Researcher: The target is a DUF1905 domain-containing protein from Herpetosiphon, and the binder is a nanobody.

Target: MIIEITGPIWFWKGPAPWYFVTVPAEESSTIKAIAGLVTYGWGVIPAQVQIGKTRWSTSLIPKDGLYLVPIKKTIRLAEQLNEGDEVTLQLEIGE

Starting nanobody: QVQLVESGGGLVQPGRSLRLSCAASGYDSDYMLQAWYRQAPGKQRELVASINILGGIKYADSVKGRFTISRDNGKNTVYLQMNSLKPEDTAVYYCNVDLEGYWGQGTQVTVSS

The predicted pose of the binder on its target:
Amino acid sequence: MIIEITGPIWFWKGPAPWYFVTVPAEESSTIKAIAGLVTYGWGVIPAQVQIGKTRWSTSLIPKDGLYLVPIKKTIRLAEQLNEGDEVTLQLEIGE
Amino acid sequence: QVQLVESGGGLVQPGRSLRLSCAASGYDSDYMLQAWYRQAPGKQRELVASINILGGIKYADSVKGRFTISRDNGKNTVYLQMNSLKPEDTAVYYCNVDLEGYWGQGTQVTVSS
Repeated sequence: MIIEITGPIWFWKGPAPWYFVTVPAEESSTIKAIAGLVTYGWGVIPAQVQIGKTRWSTSLIPKDGLYLVPIKKTIRLAEQLNEGDEVTLQLEIGE
Repeated sequence: QVQLVESGGGLVQPGRSLRLSCAASGYDSDYMLQAWYRQAPGKQRELVASINILGGIKYADSVKGRFTISRDNGKNTVYLQMNSLKPEDTAVYYCNVDLEGYWGQGTQVTVSS
């Protein structure tokens, strides 16, 4: 399944600080509908993510009825991304 | 590069406790999920406990209430406190980061009279 989302990068302070993009409600519902088929169990969803030319593997993290896409430091440096930047992501779930 | 070293296993009597440690070099808040798996002889590996980057924790039903996963943010170390151990907890325990099923040789836990 391939989903495209757009949204701002935001910072979560902790206790383990990290940067995320929130998957919007409609797309989060789509992901949740197949979560039982693709999850490692316990709500975490494996995904391939692409921003620009950079592609990497990560896990979608459930929070407050939505999913979060973590944006690693190496990706943020490679694509010159900062907090508040609007980004478009392609999410590939289930292969 | 990331290296994982499990430690803390051993032979203990039923009802006793053990604390497993997983030290990661080069690991820090870069990982979305940190987990303990176990594999008993002749059985498939099973997920025992996990903690995600947001602090969300989940346990297998068979260990809930007896095992506690925790994390030391400053030392890149994940712990599994195993209380009230039972013979059925006998297994090789593996730690894992970012959804990989196996990251080292594991540490043997044996619970026997």

What is the site like?

Modeller: It spans target strands carrying Trp12, Trp18, Phe20, Thr58 and Ile61, and loops carrying Tyr40, Trp42 and Lys72. Numbering is sequential along each chain, without an antibody scheme. All structures and binding effects here are computed, and none has been measured.

Researcher: What does M32W do in CDR1?

Modeller: The starting nanobody has no reliable placement, so Met32's contacts are unknown. The mutant ranks worse. It cannot be placed either, leaving no structural explanation.

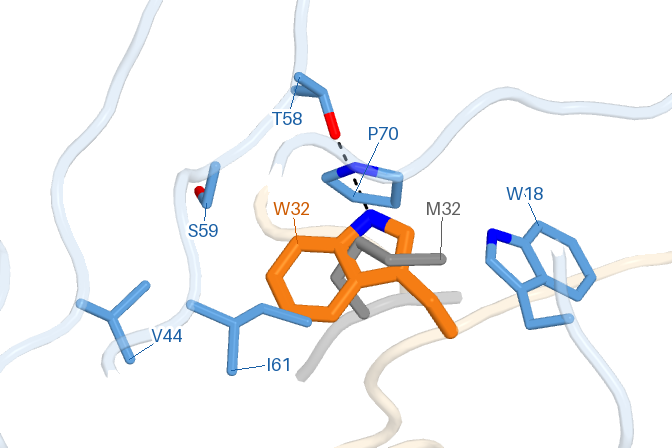
M32W, with the old side chain gray, the new one orange and target residues, including Trp18, Ile61 and Pro70, blue. In every panel, a dashed line is a polar contact in that particular model; a bond that most other predictions lack is treated as absent in the text.

Researcher: And Y31F, next door?

Modeller: Tyr31's contacts are equally unknown. This mutant is predicted to bind more tightly and becomes the best design so far. It adopts a defined pose, but Phe31 makes no consistent target contact, so the benefit of removing the hydroxyl may be indirect.

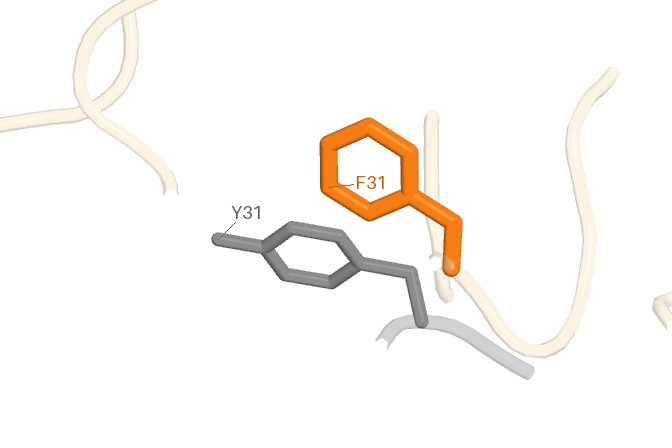
Y31F, with no target residue near enough to draw.

Researcher: Keeping Phe31, what about I53V in CDR2?

Modeller: Ile53 rests against the target's Ala16 and Trp18. Computed binding goes down. The pose becomes uncertain, perhaps because the shorter valine fills that space less well in this arrangement.

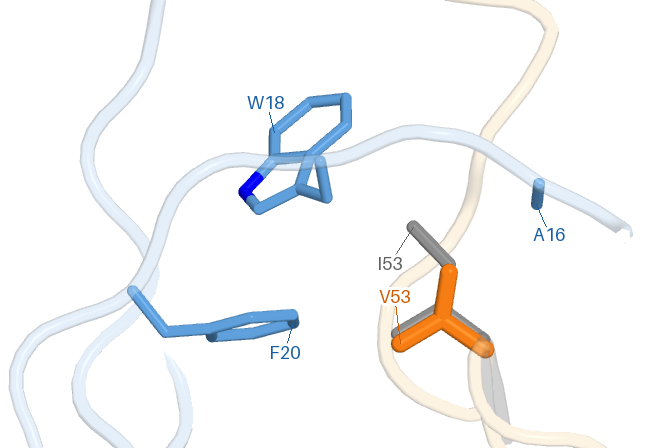
I53V beside target Ala16, Trp18 and Phe20.

Researcher: How does L33I fare?

Modeller: Leu33, in CDR1, touches target Trp42 and Val44. The mutant ranks worse and has no settled pose. The two residues are the same size, so branching nearer the backbone may be the problem.

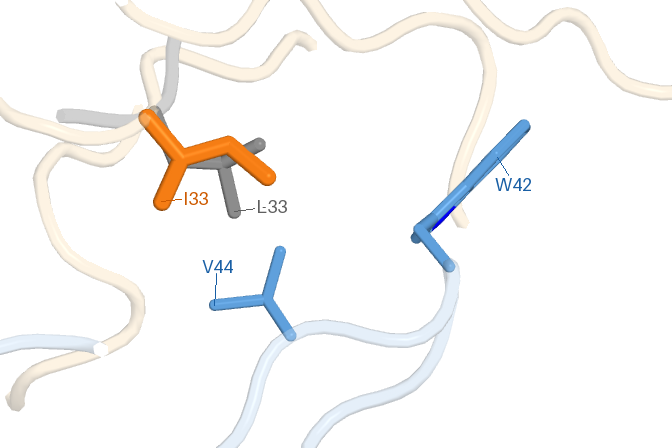
L33I beside target Trp42 and Val44.

Researcher: What about L54K in CDR2?

Modeller: Leu54 sits among target Trp12, Phe20, Ile61 and Lys63. The substitution is expected to reduce affinity sharply. No dependable pose remains; a positive charge probably suits neither the hydrophobic patch nor the target's lysine.

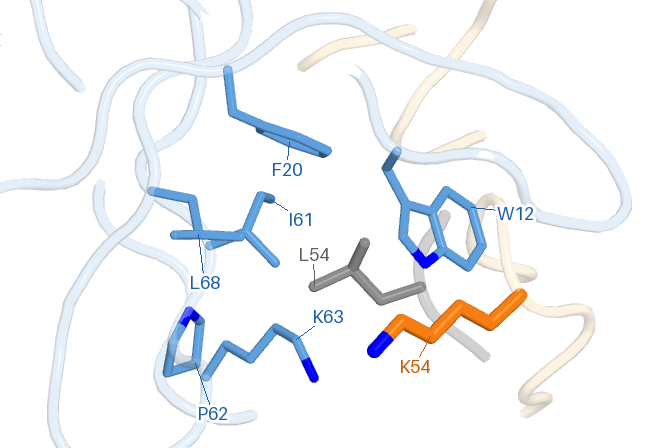
L54K among target Trp12, Phe20, Ile61 and Lys63.

Researcher: Suppose M32L, L33P and L54K come together?

Modeller: Met32 lies against target Trp18, Ile61 and Pro70, and the two leucines cover the patches just described. This mutant ranks far worse and cannot be placed reliably. L54K could suffice to explain that, so the other substitutions cannot be judged.

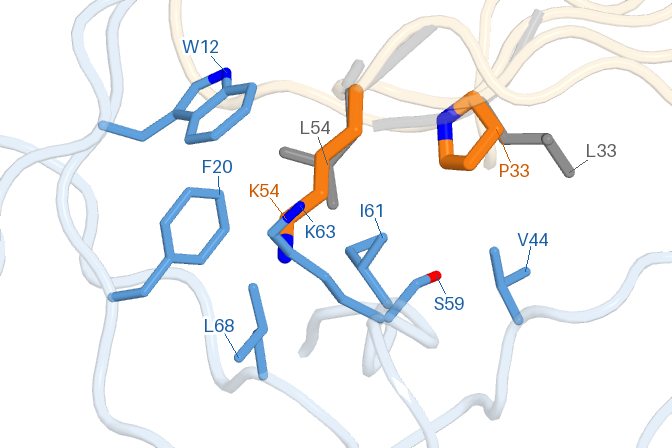
L54K and L33P laid onto the earlier design's pose, near target Trp12, Phe20, Val44 and Lys63.

Researcher: And M32P alone?

Modeller: It replaces the same methionine, against target Trp18, Ile61 and Pro70. The mutant is predicted to bind more weakly. Its pose is unclear; proline's short reach or rigid backbone may fit poorly with the current neighbours.

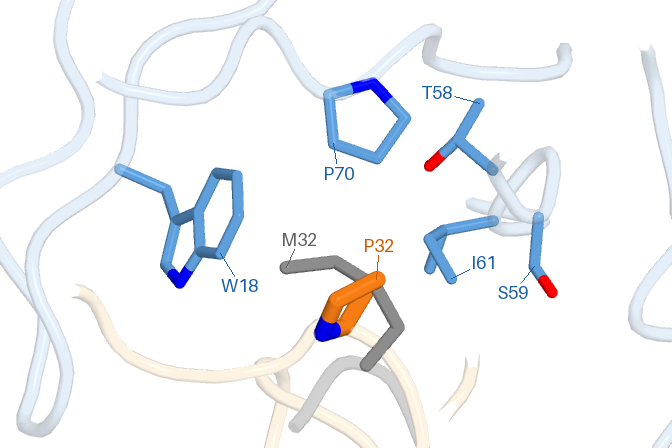
M32P near target Trp18, Ile61 and Pro70.

Researcher: What does K58R do in CDR2?

Modeller: Lys58 leans on target Trp42. Computed binding is essentially unchanged, and lysine stays. Arginine touches target Gly43 instead, suggesting that another long, flexible, positive side chain is tolerated.

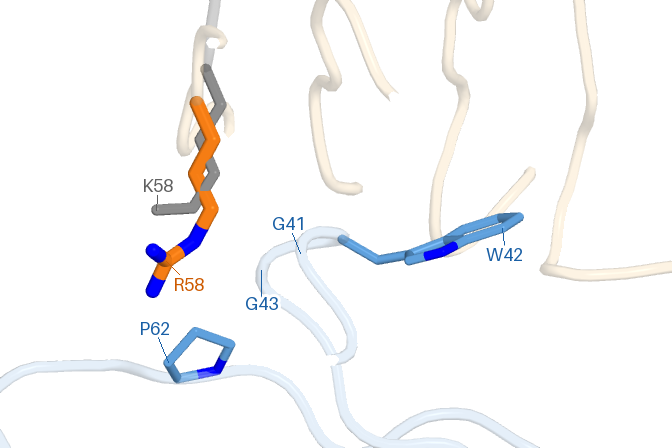
K58R near target Gly41, Trp42 and Gly43.

Researcher: And K58Y?

Modeller: Here tyrosine replaces the lysine on target Trp42. The mutant ranks far worse. It has no clear placement, possibly because a rigid ring cannot adapt to this loop as lysine does.

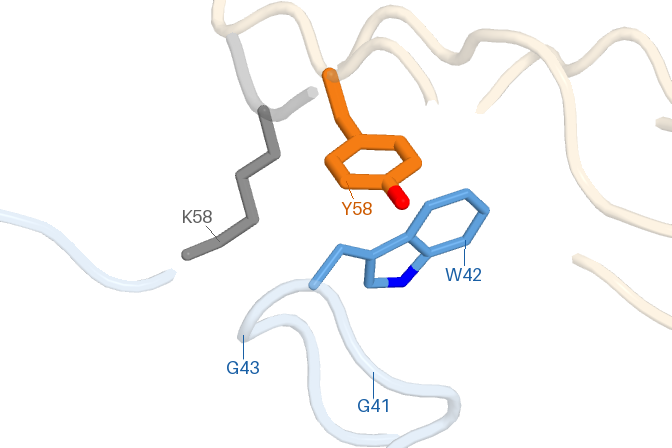
K58Y near target Gly41, Trp42 and Gly43.

Researcher: What happens with M32P, S50Q and I53V together?

Modeller: Met32 and Ile53 both touch target Trp18 and its surroundings, while Ser50 in CDR2 only grazes target Trp42. Computed binding goes up greatly, making this the best design so far.

The pose shifts. Pro32 meets target Trp18 and Pro70, and Gln50 lies against target Trp42. Val53 retains target Ala16 and Trp18 and adds a backbone hydrogen bond to Trp12. Elsewhere, binder Asp28 gains a salt bridge to target Lys72 and contact with Thr74, and binder Asn52 reaches target Ile61. Two of these substitutions rank worse singly, so their fit seems to depend on the combination and its new pose.

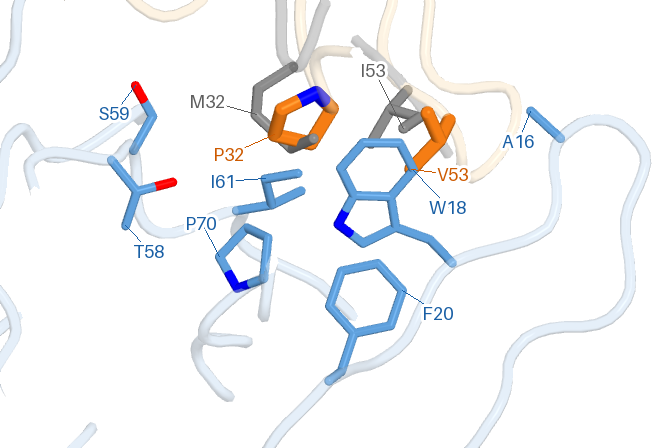
I53V and M32P with target Ala16, Trp18, Ile61 and Pro70.

Researcher: Carrying all three forward, what does the reversal Q50S do?

Modeller: Gln50 rests on target Trp42. Restoring serine is expected to reduce affinity. Serine still touches that ring and binder Val53 gains target Phe20, but binder Leu54 loses target Leu68, and binder Asp98 loses its hydrogen bond to target Thr58. Glutamine thus contributes, perhaps by holding an orientation that supports distant contacts.

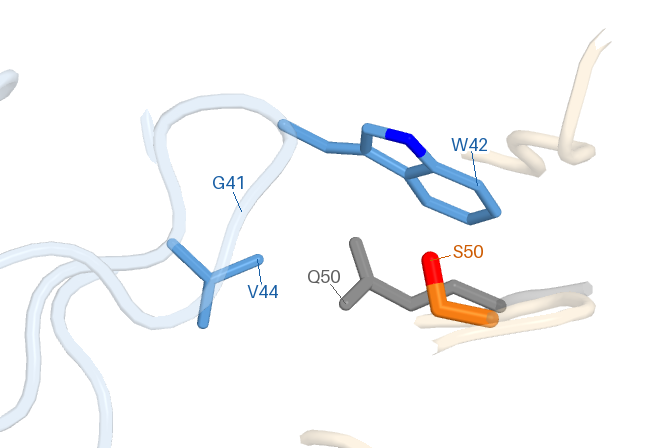
Q50S near target Gly41, Trp42 and Val44.

Researcher: How about D30G, K58R and Y59H?

Modeller: Asp30 in CDR1 contacts target Trp18; in CDR2, Lys58 contacts target Trp42 and Tyr59 just brushes it. The mutant is predicted to bind much more weakly. Arg58 adds a hydrogen bond to Trp42's backbone, His59 stays marginal, and binder Leu99 gains target Ser59. However, Gly30 hardly reaches Trp18, binder Asp28 loses target Lys72 and Thr74, and binder Asp98 loses its bond to Ser59's backbone. Glycine may loosen CDR1, though no mutant isolates it.

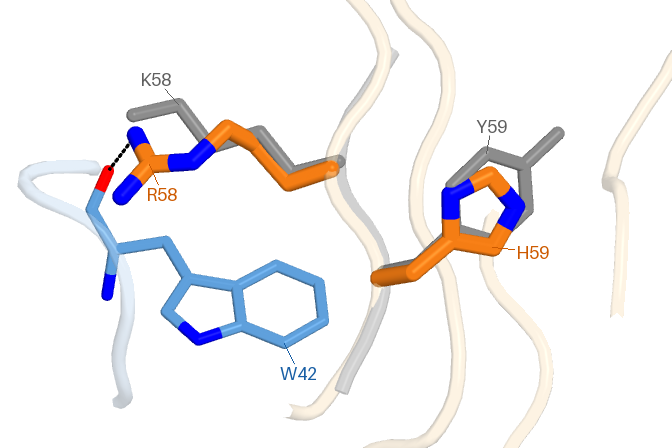
K58R and Y59H beside target Trp42.

Researcher: What about K58W?

Modeller: Lys58 still lies on target Trp42. This mutant ranks worse. Tryptophan touches target Gly41 and Trp42 and hydrogen-bonds to Gly41's backbone, but the binder's framework Leu47 loses Trp42 and its Leu54 loses target Leu68. The bulky ring appears to gain local contacts at the expense of others.

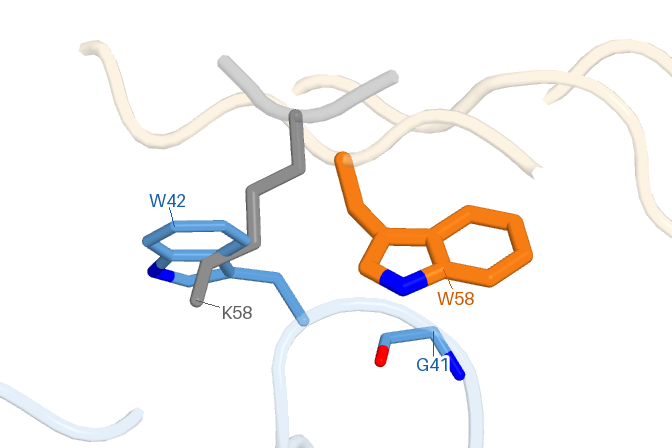
K58W beside target Gly41 and Trp42.

Researcher: And D30A, V53L and D98L together?

Modeller: Asp30 and Val53 both contact target Trp18, with Val53 also engaging Ala16 and Trp12. Asp98, in CDR3, hydrogen-bonds to target Thr58 and Ser59. Computed binding goes down steeply, and no trustworthy pose remains. Leucine cannot replace aspartate's side-chain hydrogen bonds, a plausible cause, but any of the three could contribute.

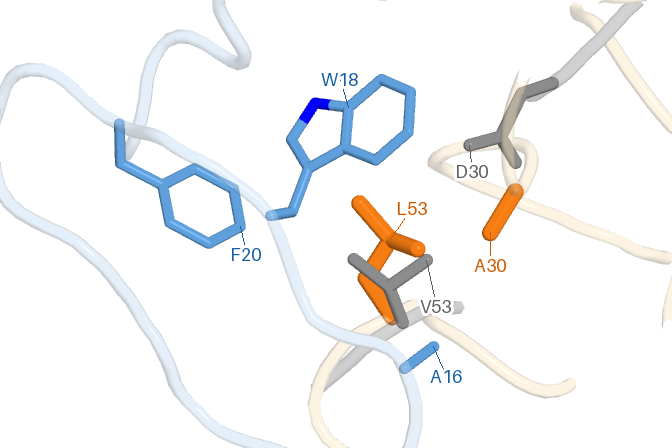
V53L and D30A near target Ala16, Trp18 and Phe20.

Researcher: What does L99Y do in CDR3?

Modeller: Leu99 touches target Tyr40. The substitution is expected to enhance affinity, and the mutant becomes the best design so far. Tyr99 keeps that contact and reaches target Pro46, while binder Asp28 adds packing against target Lys72. The broad aromatic ring probably covers the tyrosine and proline better than leucine can.

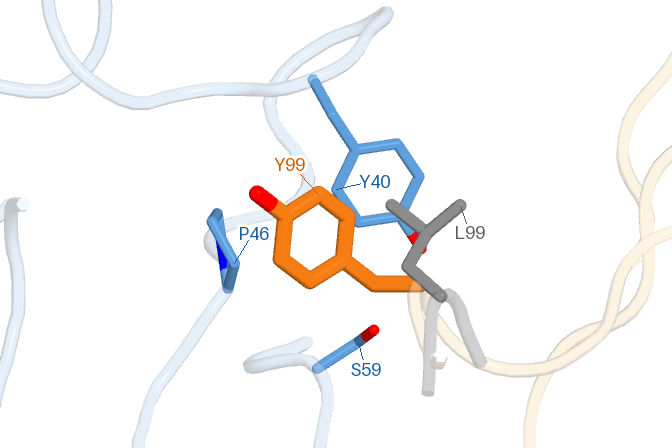
L99Y with target Tyr40, Pro46 and Ser59.

Researcher: From there, what about Q50D, D98L and Y99M?

Modeller: Gln50 contacts target Trp42, Asp98 bonds to target Thr58 and Ser59, and Tyr99 covers target Tyr40 and Pro46. The mutant ranks far worse. Asp50 stays on Trp42, but CDR3 swaps partners: Leu98 touches Tyr40 and forms a backbone hydrogen bond with it, while Met99 meets Thr58. Losing both the aspartate's bonds and the aromatic packing probably matters, though the substitutions cannot be separated.

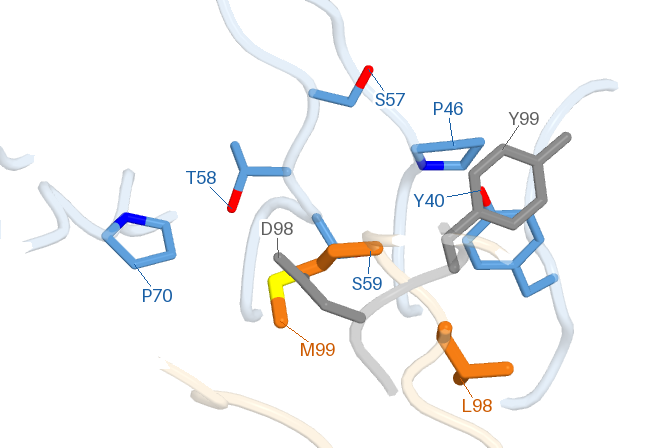
Y99M and D98L near target Tyr40, Pro46, Thr58 and Ser59.

Researcher: Which design is best overall?

Modeller: The one carrying Y31F, M32P, S50Q, I53V and L99Y. It ranks far better than the start, and its interface is predicted with moderate confidence.

Its sequence is: QVQLVESGGGLVQPGRSLRLSCAASGYDSDFPLQAWYRQAPGKQRELVAQINVLGGIKYADSVKGRFTISRDNGKNTVYLQMNSLKPEDTAVYYCNVDYEGYWGQGTQVTVSS

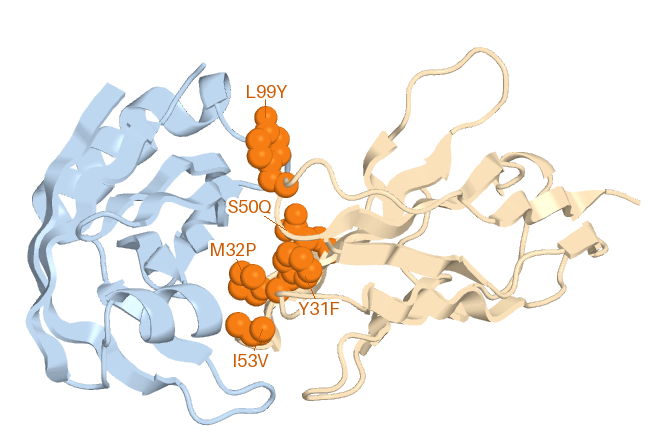
The final complex, with the target pale blue, the binder pale orange and side chains that differ from the start as orange spheres.

Researcher: So what does this target want from a binder?

Modeller: The predictions favor close packing over its aromatic residues. Binder Pro32 and Val53 suit target Trp18 when combined with Gln50, and hydrophobic Leu54 covers target Trp12, Phe20 and Leu68. Binder Leu47, Gln50 and a flexible Lys58 surround target Trp42, while binder Leu33 meets target Val44, and aromatic Tyr99 spans target Tyr40 and Pro46. Two binder aspartates supply polar anchors: Asp28 to target Lys72 and Thr74, and Asp98 to target Thr58 and Ser59. Binder Phe31 is favored without a steady contact.

On the binder, the predictions disfavor lysine at 54, isoleucine at 33, large aromatics at 58 and, in the starting design, tryptophan at 32, along with the combinations that replace Asp30 or Asp98. They also favor judging substitutions in context, since one that ranks worse alone can belong to a much better combination.